Designing a helical minibinder against a GHMP kinase C-terminal domain-containing protein

The surface our binder covers is a largely hydrophobic patch, formed by helices and loops and bordered by polar and charged side chains. It belongs to a GHMP kinase C-terminal domain-containing protein from Cytophagales. No binder here has been made or assayed: structures and outcomes alike are computed.

The target sequence: MKTFVESEYEIHLDDSSSDFLHFVIKGPRTNFNISMKYWPQLRKLSSKYSSKGVLIHDMISHVEELTVSDYYSLASYVADAFKGIKQVYYREELPRLIKFAETVGLNKGLGSGGVFYTLDRAKAFLSAK

The starting minibinder, 93 residues long: HRPSRRERRIRRRLRRRLRAVERVFERLIRRDDEREARGERSALDEADVNRFLDLIAEFMDAIDDDPEKAEKALKKLEKTVKKLEKAMRKAEQ

Structure prediction before any mutation:
Amino acid sequence: MKTFVESEYEIHLDDSSSDFLHFVIKGPRTNFNISMKYWPQLRKLSSKYSSKGVLIHDMISHVEELTVSDYYSLASYVADAFKGIKQVYYREELPRLIKFAETVGLNKGLGSGGVFYTLDRAKAFLSAK
Amino acid sequence: HRPSRRERRIRRRLRRRLRAVERVFERLIRRDDEREARGERSALDEADVNRFLDLIAEFMDAIDDDPEKAEKALKKLEKTVKKLEKAMRKAEQ
Repeated sequence: MKTFVESEYEIHLDDSSSDFLHFVIKGPRTNFNISMKYWPQLRKLSSKYSSKGVLIHDMISHVEELTVSDYYSLASYVADAFKGIKQVYYREELPRLIKFAETVGLNKGLGSGGVFYTLDRAKAFLSAK
Repeated sequence: HRPSRRERRIRRRLRRRLRAVERVFERLIRRDDEREARGERSALDEADVNRFLDLIAEFMDAIDDDPEKAEKALKKLEKTVKKLEKAMRKAEQ
């Protein structure tokens, strides 16, 4: 377990699985600027494991500041940055606009990811062939 | 080619207008969710909601390279959010 502490969030990485990297992101809140700090950091950290999928477990307490266009921009970034990387996003209470973000990502080439409402289904997807 | 000072001002004004329609849309969506949580029918037509989201994508795809196309999408966003507002008012009468 590796921990990366920043002023507005923490990233916890569990790289013990042979199938995927497990990222947990914790913090009191996010907005577009904060999200554009931790998403590129996640991509940088994941670059060492080109053959593994990535589980993004979002444990940030408050995401309500993200706008519709913020979701579009973040999804566009993630689709480009994680192109060719099997990526799954999980959060216990999914924001309503997350399906819009998923659609934007798929339309821009994020072809192997998904949004799931249970952690077990997300892990099963990443472990499947 | 880098954008001129005038082009940057136009984009900032368009993004400000975008934020205004987004705020209205987000408020309408929250009210519709509250209606459904208390057992009422959705006031918002799903096709109009999806059209709003598609137009956001059109705006965002165009804003950096074709601000005229982005403004056309924004005018349609303004019309679409007004249609959604009208639907909410009618449902709450």

The binder's first helix runs past target residues T67, V68, S69 and R96, while its second lies over V68, S69, Y72, L97, F100 and K108. Throughout, residues numbered up to 61 are the binder's, and those from 65 upward are the target's. Each round makes substitutions in the parent, the best design so far, and is compared with it.

1. What does D33W do on the first helix? It underperforms the parent in silico by a wide margin. D33 forms a salt bridge with the target's R96. Tryptophan can rest against that arginine but offers no negative charge, and the binder's I29 loses its hold on R96 too. The added bulk appears to be a poor trade for the ion pair.

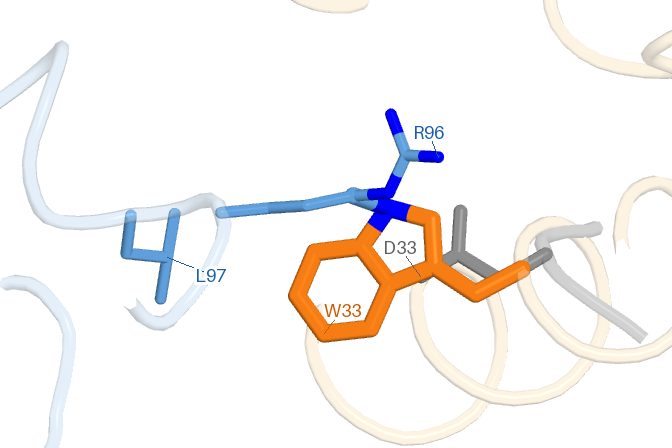
D33W beside R96 and L97, with the old side chain in gray, the new one in orange and target residues in blue. Throughout, dashed lines are the polar contacts of just the one model drawn; the text counts only contacts that most of the models share.

2. How do I56V and E58A fare together on the second helix? Predicted affinity is higher, and this design becomes the parent. I56 lies against the target's V68, whereas the shorter valine touches both V68 and S69. The binder's F52 also reaches V68, and A57 meets F100, suggesting that the helix settles more snugly. Position 58 has no lasting target contact either way, although alanine generally favors a helix, so neither substitution can take sole credit.

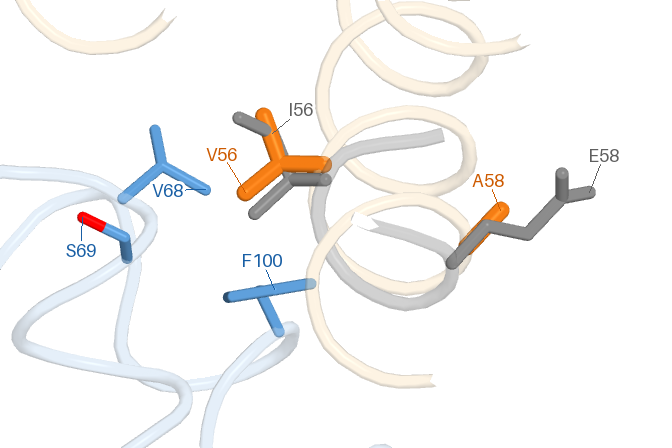
I56V and E58A, shown with target residues V68, S69 and F100.

3. What happens when E22L and A57F add hydrophobic groups to both helices? Predicted affinity falls steeply. E22 hydrogen-bonds to the target's S69, including its backbone, while leucine merely leans on V68. F57 keeps alanine's contact with Y72 but leaves F100 for V104 and N107. Elsewhere, the binder's E46 gains a salt bridge to R96 and R30 loses one to E65. Either the missing hydrogen bonds or the bulky ring could lie behind this reshuffling.

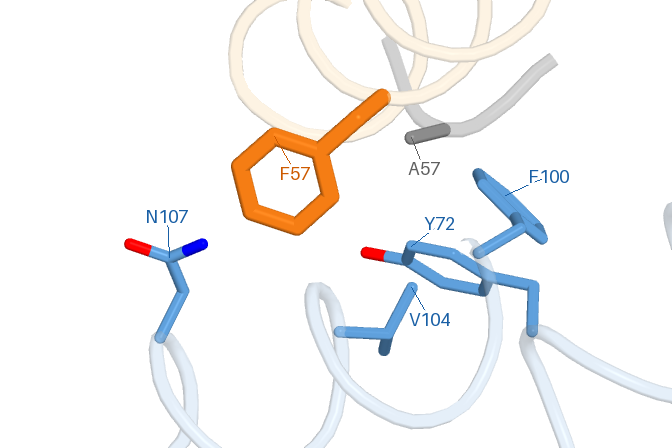
A57F among target residues Y72, F100, V104 and N107.

4. Does the shape of a second-helix side chain matter in M60I? It seems to, as the variant underperforms in silico. Isoleucine covers the target's S69 and Y72 just as methionine does, but the F52 contact with V68 and the A57 contact with F100 disappear. A stiff, branched side chain may fit this spot less comfortably than flexible methionine.

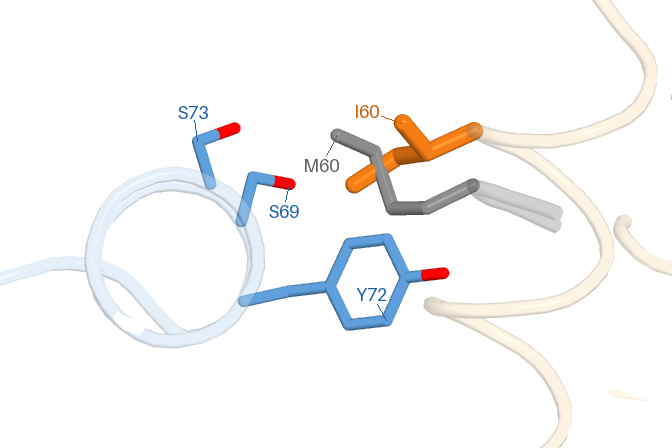
M60I next to the target's S69, Y72 and S73.

5. And if M60I is paired with D61E? Predicted affinity is much lower than the parent's. Glutamate preserves the aspartate's hydrogen bond and packing with Y72 and its salt bridge to K108. I60 again touches S69 and Y72, and the same F52 and A57 contacts vanish. Since the drop exceeds that of M60I alone, the longer acid probably adds a cost, though the contacts do not show why.

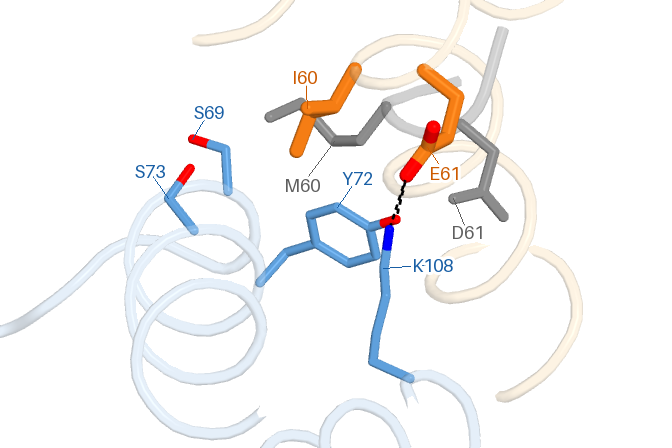
D61E and M60I, with target residues S69, Y72, S73 and K108.

6. What comes of I29L, a swap between isomers on the first helix? It outperforms the parent in silico and takes its place. Both residues lie against the target's R96, but with leucine the backbone also hydrogen-bonds to it. Moving the branch away from the main chain may permit a closer approach. The gain comes even though F52 slips off V68.

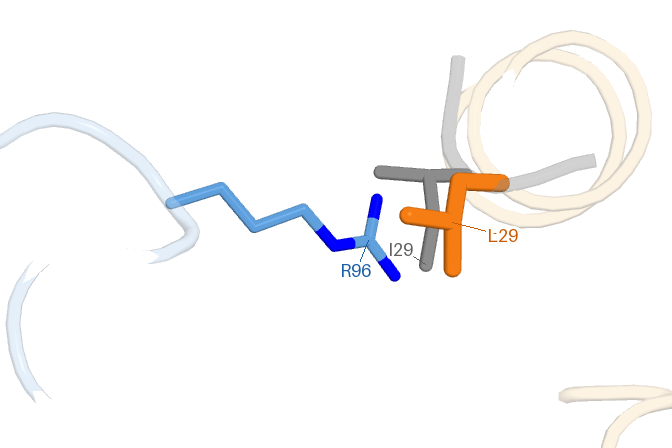
I29L alongside the target's R96.

7. How does the first helix take the large ring of E26W? Predicted affinity is essentially unchanged, so the parent stays. E26 rests on the target's T67, while tryptophan spreads across E65, L66 and T67 and hydrogen-bonds to the L66 backbone. E22 picks up a bond to the V68 backbone, and F52 returns to V68. There is evidently room along this loop, but the extra contacts bring no clear benefit.

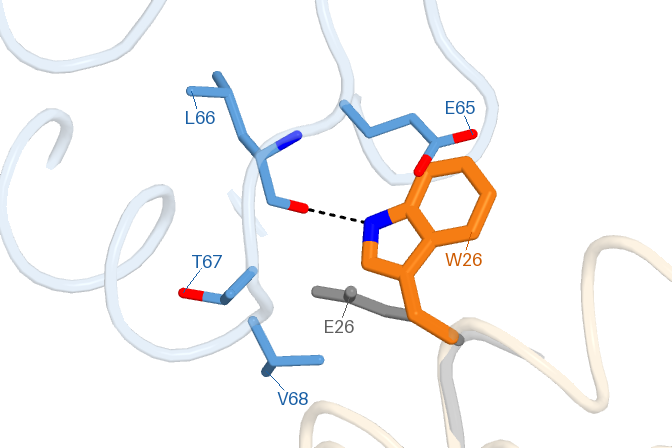
E26W by the target's E65, L66, T67 and V68.

8. What is the effect of combining V56A with M60I? The pair badly underperforms in silico. Valine sits against the target's V68 and S69, but alanine only grazes V68, and I60 touches Y72 without reaching S69. Packing of E22 on S69 and of D61 on Y72 also goes, despite new contacts from L29 to L97 and D32 to R96. M60I has already proved costly alone, and the small alanine plausibly leaves a gap as well.

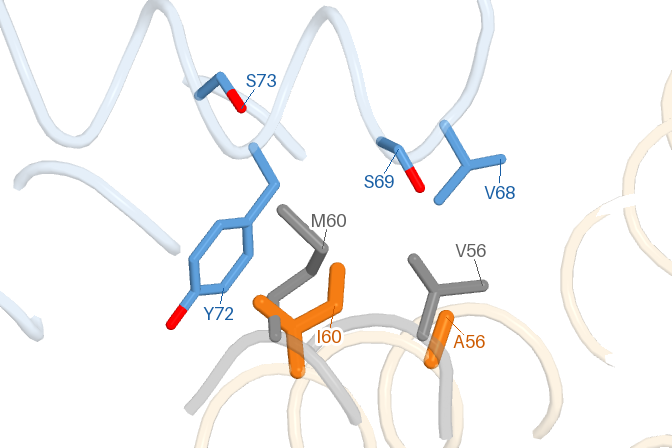
M60I and V56A facing target residues V68, S69, Y72 and S73.

9. Where do E22R and D33E take the design? Far below the parent in silico, with no binding arrangement that can be modelled reliably. In the parent, E22 hydrogen-bonds to the target's S69 and D33 pairs with R96. One substitution reverses a charge and the other only lengthens an acid, so arginine is the likelier culprit, but this round cannot separate them.

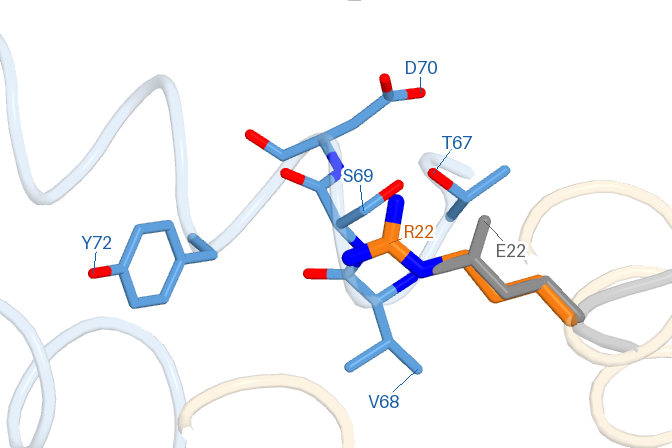
E22R, with the variant overlaid on the parent's pose, near the target's T67, V68, S69, D70 and Y72.

10. How about F25Y with M60L, two conservative substitutions? Predicted affinity is lower. Tyrosine still meets the target's V68, and leucine still meets S69 and Y72. Their neighbors loosen, however: E22 and V56 stop packing against S69, and E26 comes away from T67. The added hydroxyl or the branched leucine may shift the helices, and either could be responsible.

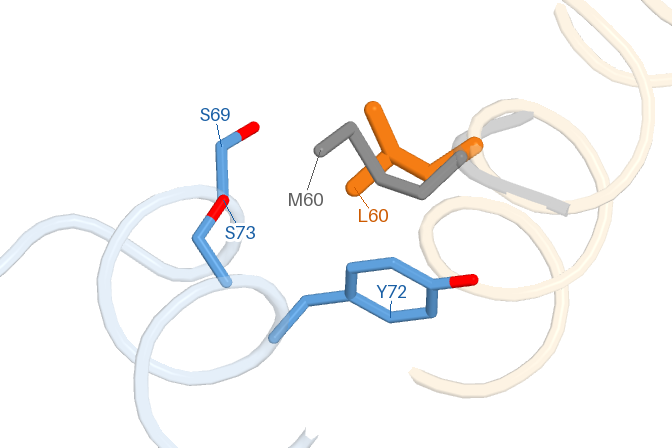
M60L with the target's S69, Y72 and S73.

11. What does E22R do by itself? It heavily underperforms the parent in silico, and again its position on the target is uncertain. This substitution is therefore enough for a large loss without D33E. Glutamate can accept a hydrogen bond from the backbone NH of the target's S69, near the start of a helix, where negative charge is generally welcome. Arginine's positively charged, hydrogen-donating tip is probably a poor match.

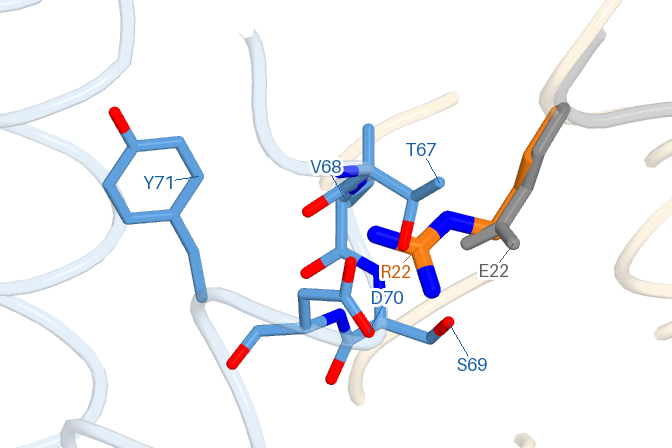
E22R superimposed on the parent's pose, beside target residues T67, V68, S69, D70 and Y71.

12. What follows from D33K together with V56L? Predicted affinity drops sharply. Lysine puts a positive charge where the aspartate pairs with the target's R96, and it hardly contacts that arginine. Leucine retains valine's contacts with V68 and S69. Charge repulsion is the simplest explanation, although crowding at position 56 may contribute.

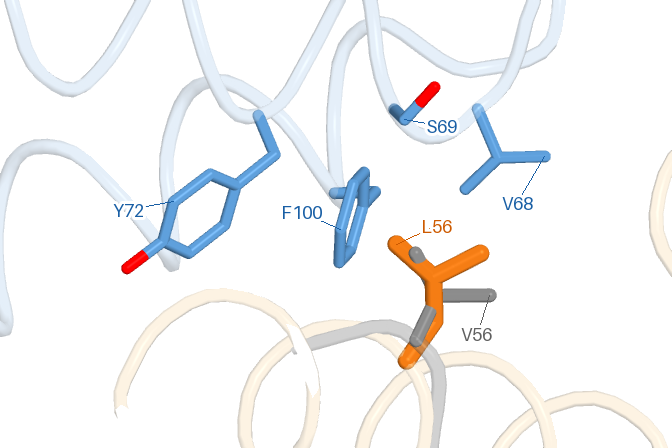
V56L amid the target's V68, S69, Y72 and F100.

13. How does the first helix respond to E26H and L29Q? The combination outperforms the parent in silico and is carried forward. Histidine keeps the contact with the target's T67 while removing a negative charge near E65. Glutamine still lies along R96 and now hydrogen-bonds to it through the side chain, where leucine uses the backbone. E22 gains a bond to the V68 backbone, and F52 rejoins V68. Both substitutions make chemical sense, but their shares are unknown.

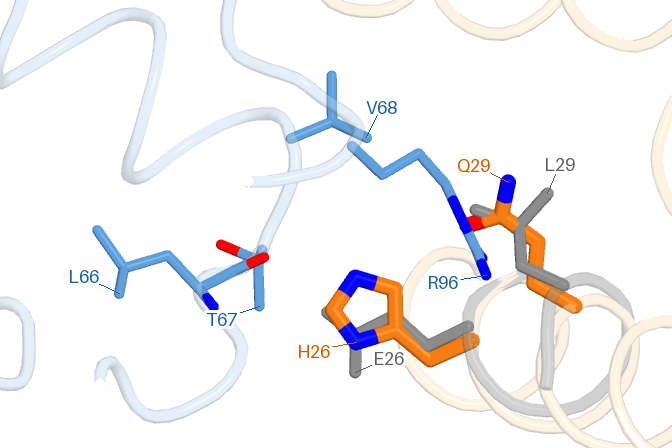
E26H and L29Q near target residues L66, T67, V68 and R96.

14. What about L53G and A57P in the second helix? Predicted affinity is far lower, and no dependable model of the complex emerges. In the parent, L53 nestles among the target's V68, L97 and F100, while A57 touches Y72 and F100. Glycine removes a hydrophobic side chain, and proline disrupts helical hydrogen bonding, so packing and helix shape may both suffer.

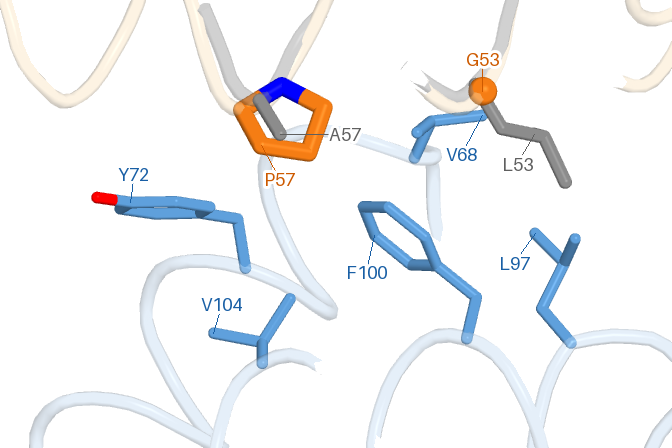
L53G and A57P placed on the parent's pose, with the target's V68, Y72, L97, F100 and V104.

15. How does an aromatic ring fare in D33F? The variant underperforms in silico. The salt bridge to the target's R96 is gone, and phenylalanine finds no stable partner. Q29 also loses its hydrogen bond and packing with R96, which now touches the binder's V49 and L53. As with D33W, removing the acid disturbs position 29, suggesting that D33 holds the arginine in place.

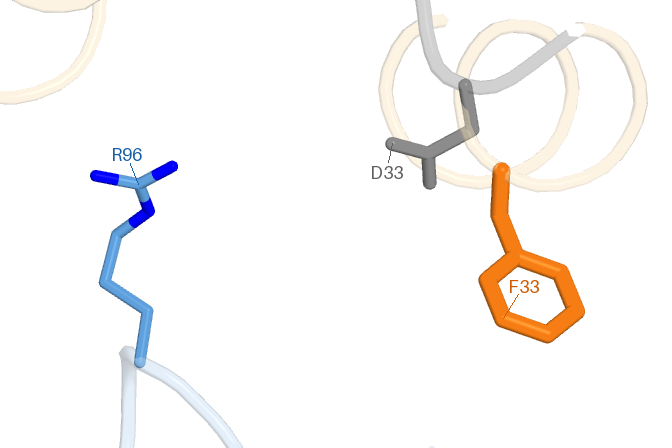
D33F and the target's R96.

16. What happens when E22Q and D61S replace acids with neutral polar residues? Predicted affinity is much lower, and the binder cannot be placed with confidence. The parent's E22 bonds to the backbone of the target's V68 and S69, while D61 engages Y72 and K108. Glutamine keeps the shape without the charge, and serine cannot form a salt bridge. Either loss, or both, could explain the result.

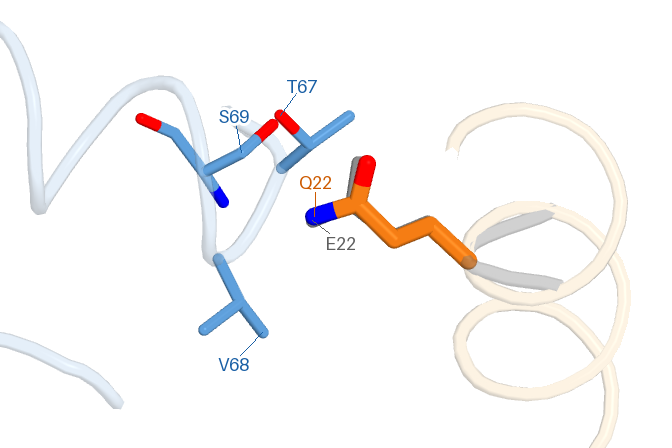
E22Q, laid over the parent's pose, by target residues T67, V68 and S69.

17. What does L53F do in the hydrophobic patch? It underperforms the parent in silico. Phenylalanine touches the same V68, L97 and F100 as leucine, but the first helix changes its grip. H26 leaves T67 and hydrogen-bonds to E65, and Q29 loses its hydrogen bond to R96. The larger ring may nudge the binder out of position.

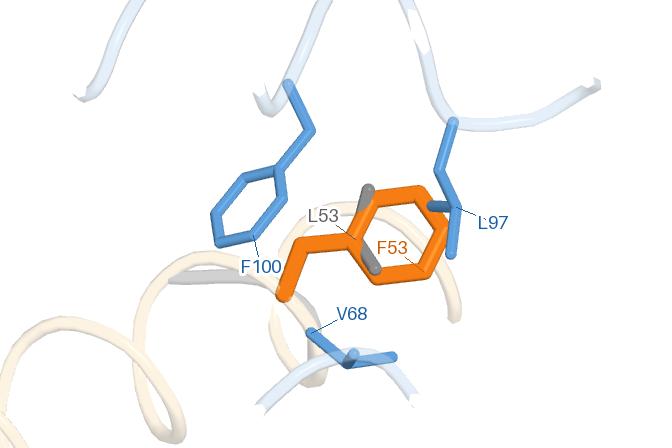
L53F against the target's V68, L97 and F100.

18. What is the effect of R19F on the first helix? Predicted affinity stays about level, and the parent is kept. R19 hydrogen-bonds to the target's T67 and forms a salt bridge with D70, whereas phenylalanine makes no persistent contact. Those interactions seem to add little, perhaps because water competes for them at the rim.

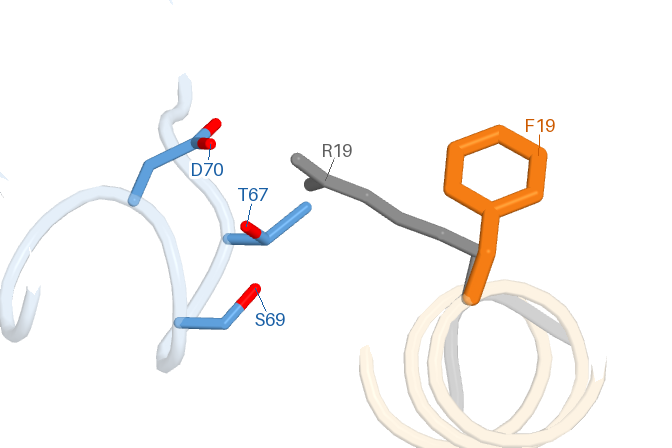
R19F near target residues T67, S69 and D70.

The best design overall comes from round 13 and carries E26H, I29Q, I56V and E58A relative to the start. It far outperforms the starting binder in silico, and its interface is predicted with confidence.

Its sequence: HRPSRRERRIRRRLRRRLRAVERVFHRLQRRDDEREARGERSALDEADVNRFLDLVAAFMDAIDDDPEKAEKALKKLEKTVKKLEKAMRKAEQ

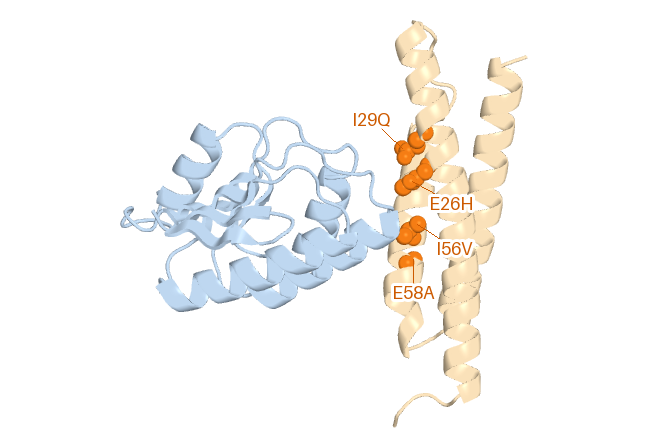
The final complex, with the target in pale blue, the binder in pale orange and side chains that differ from the start as orange spheres.

For this target, the predictions favor a closely fitted hydrophobic center. Binder residues F25, F52, L53 and V56 surround the target's V68, with L53 also reaching L97 and F100, while small A57 and flexible M60 cover Y72. Leucine is preferred to phenylalanine at 53, and methionine to isoleucine at 60. The preferences for F25, V56 and A57 are less certain, since they rest on paired substitutions.

Around that center, the predictions favor well-placed acids: E22 for the V68 and S69 backbone, D33 for R96, and probably the short D61 for Y72 and K108. Position 29 does well with a residue that both packs against R96 and hydrogen-bonds to it, while positions 19 and 26 are more forgiving. The things to avoid are arginine at 22, loss of the acid at 33, and extra bulk or helix-breaking residues in the center.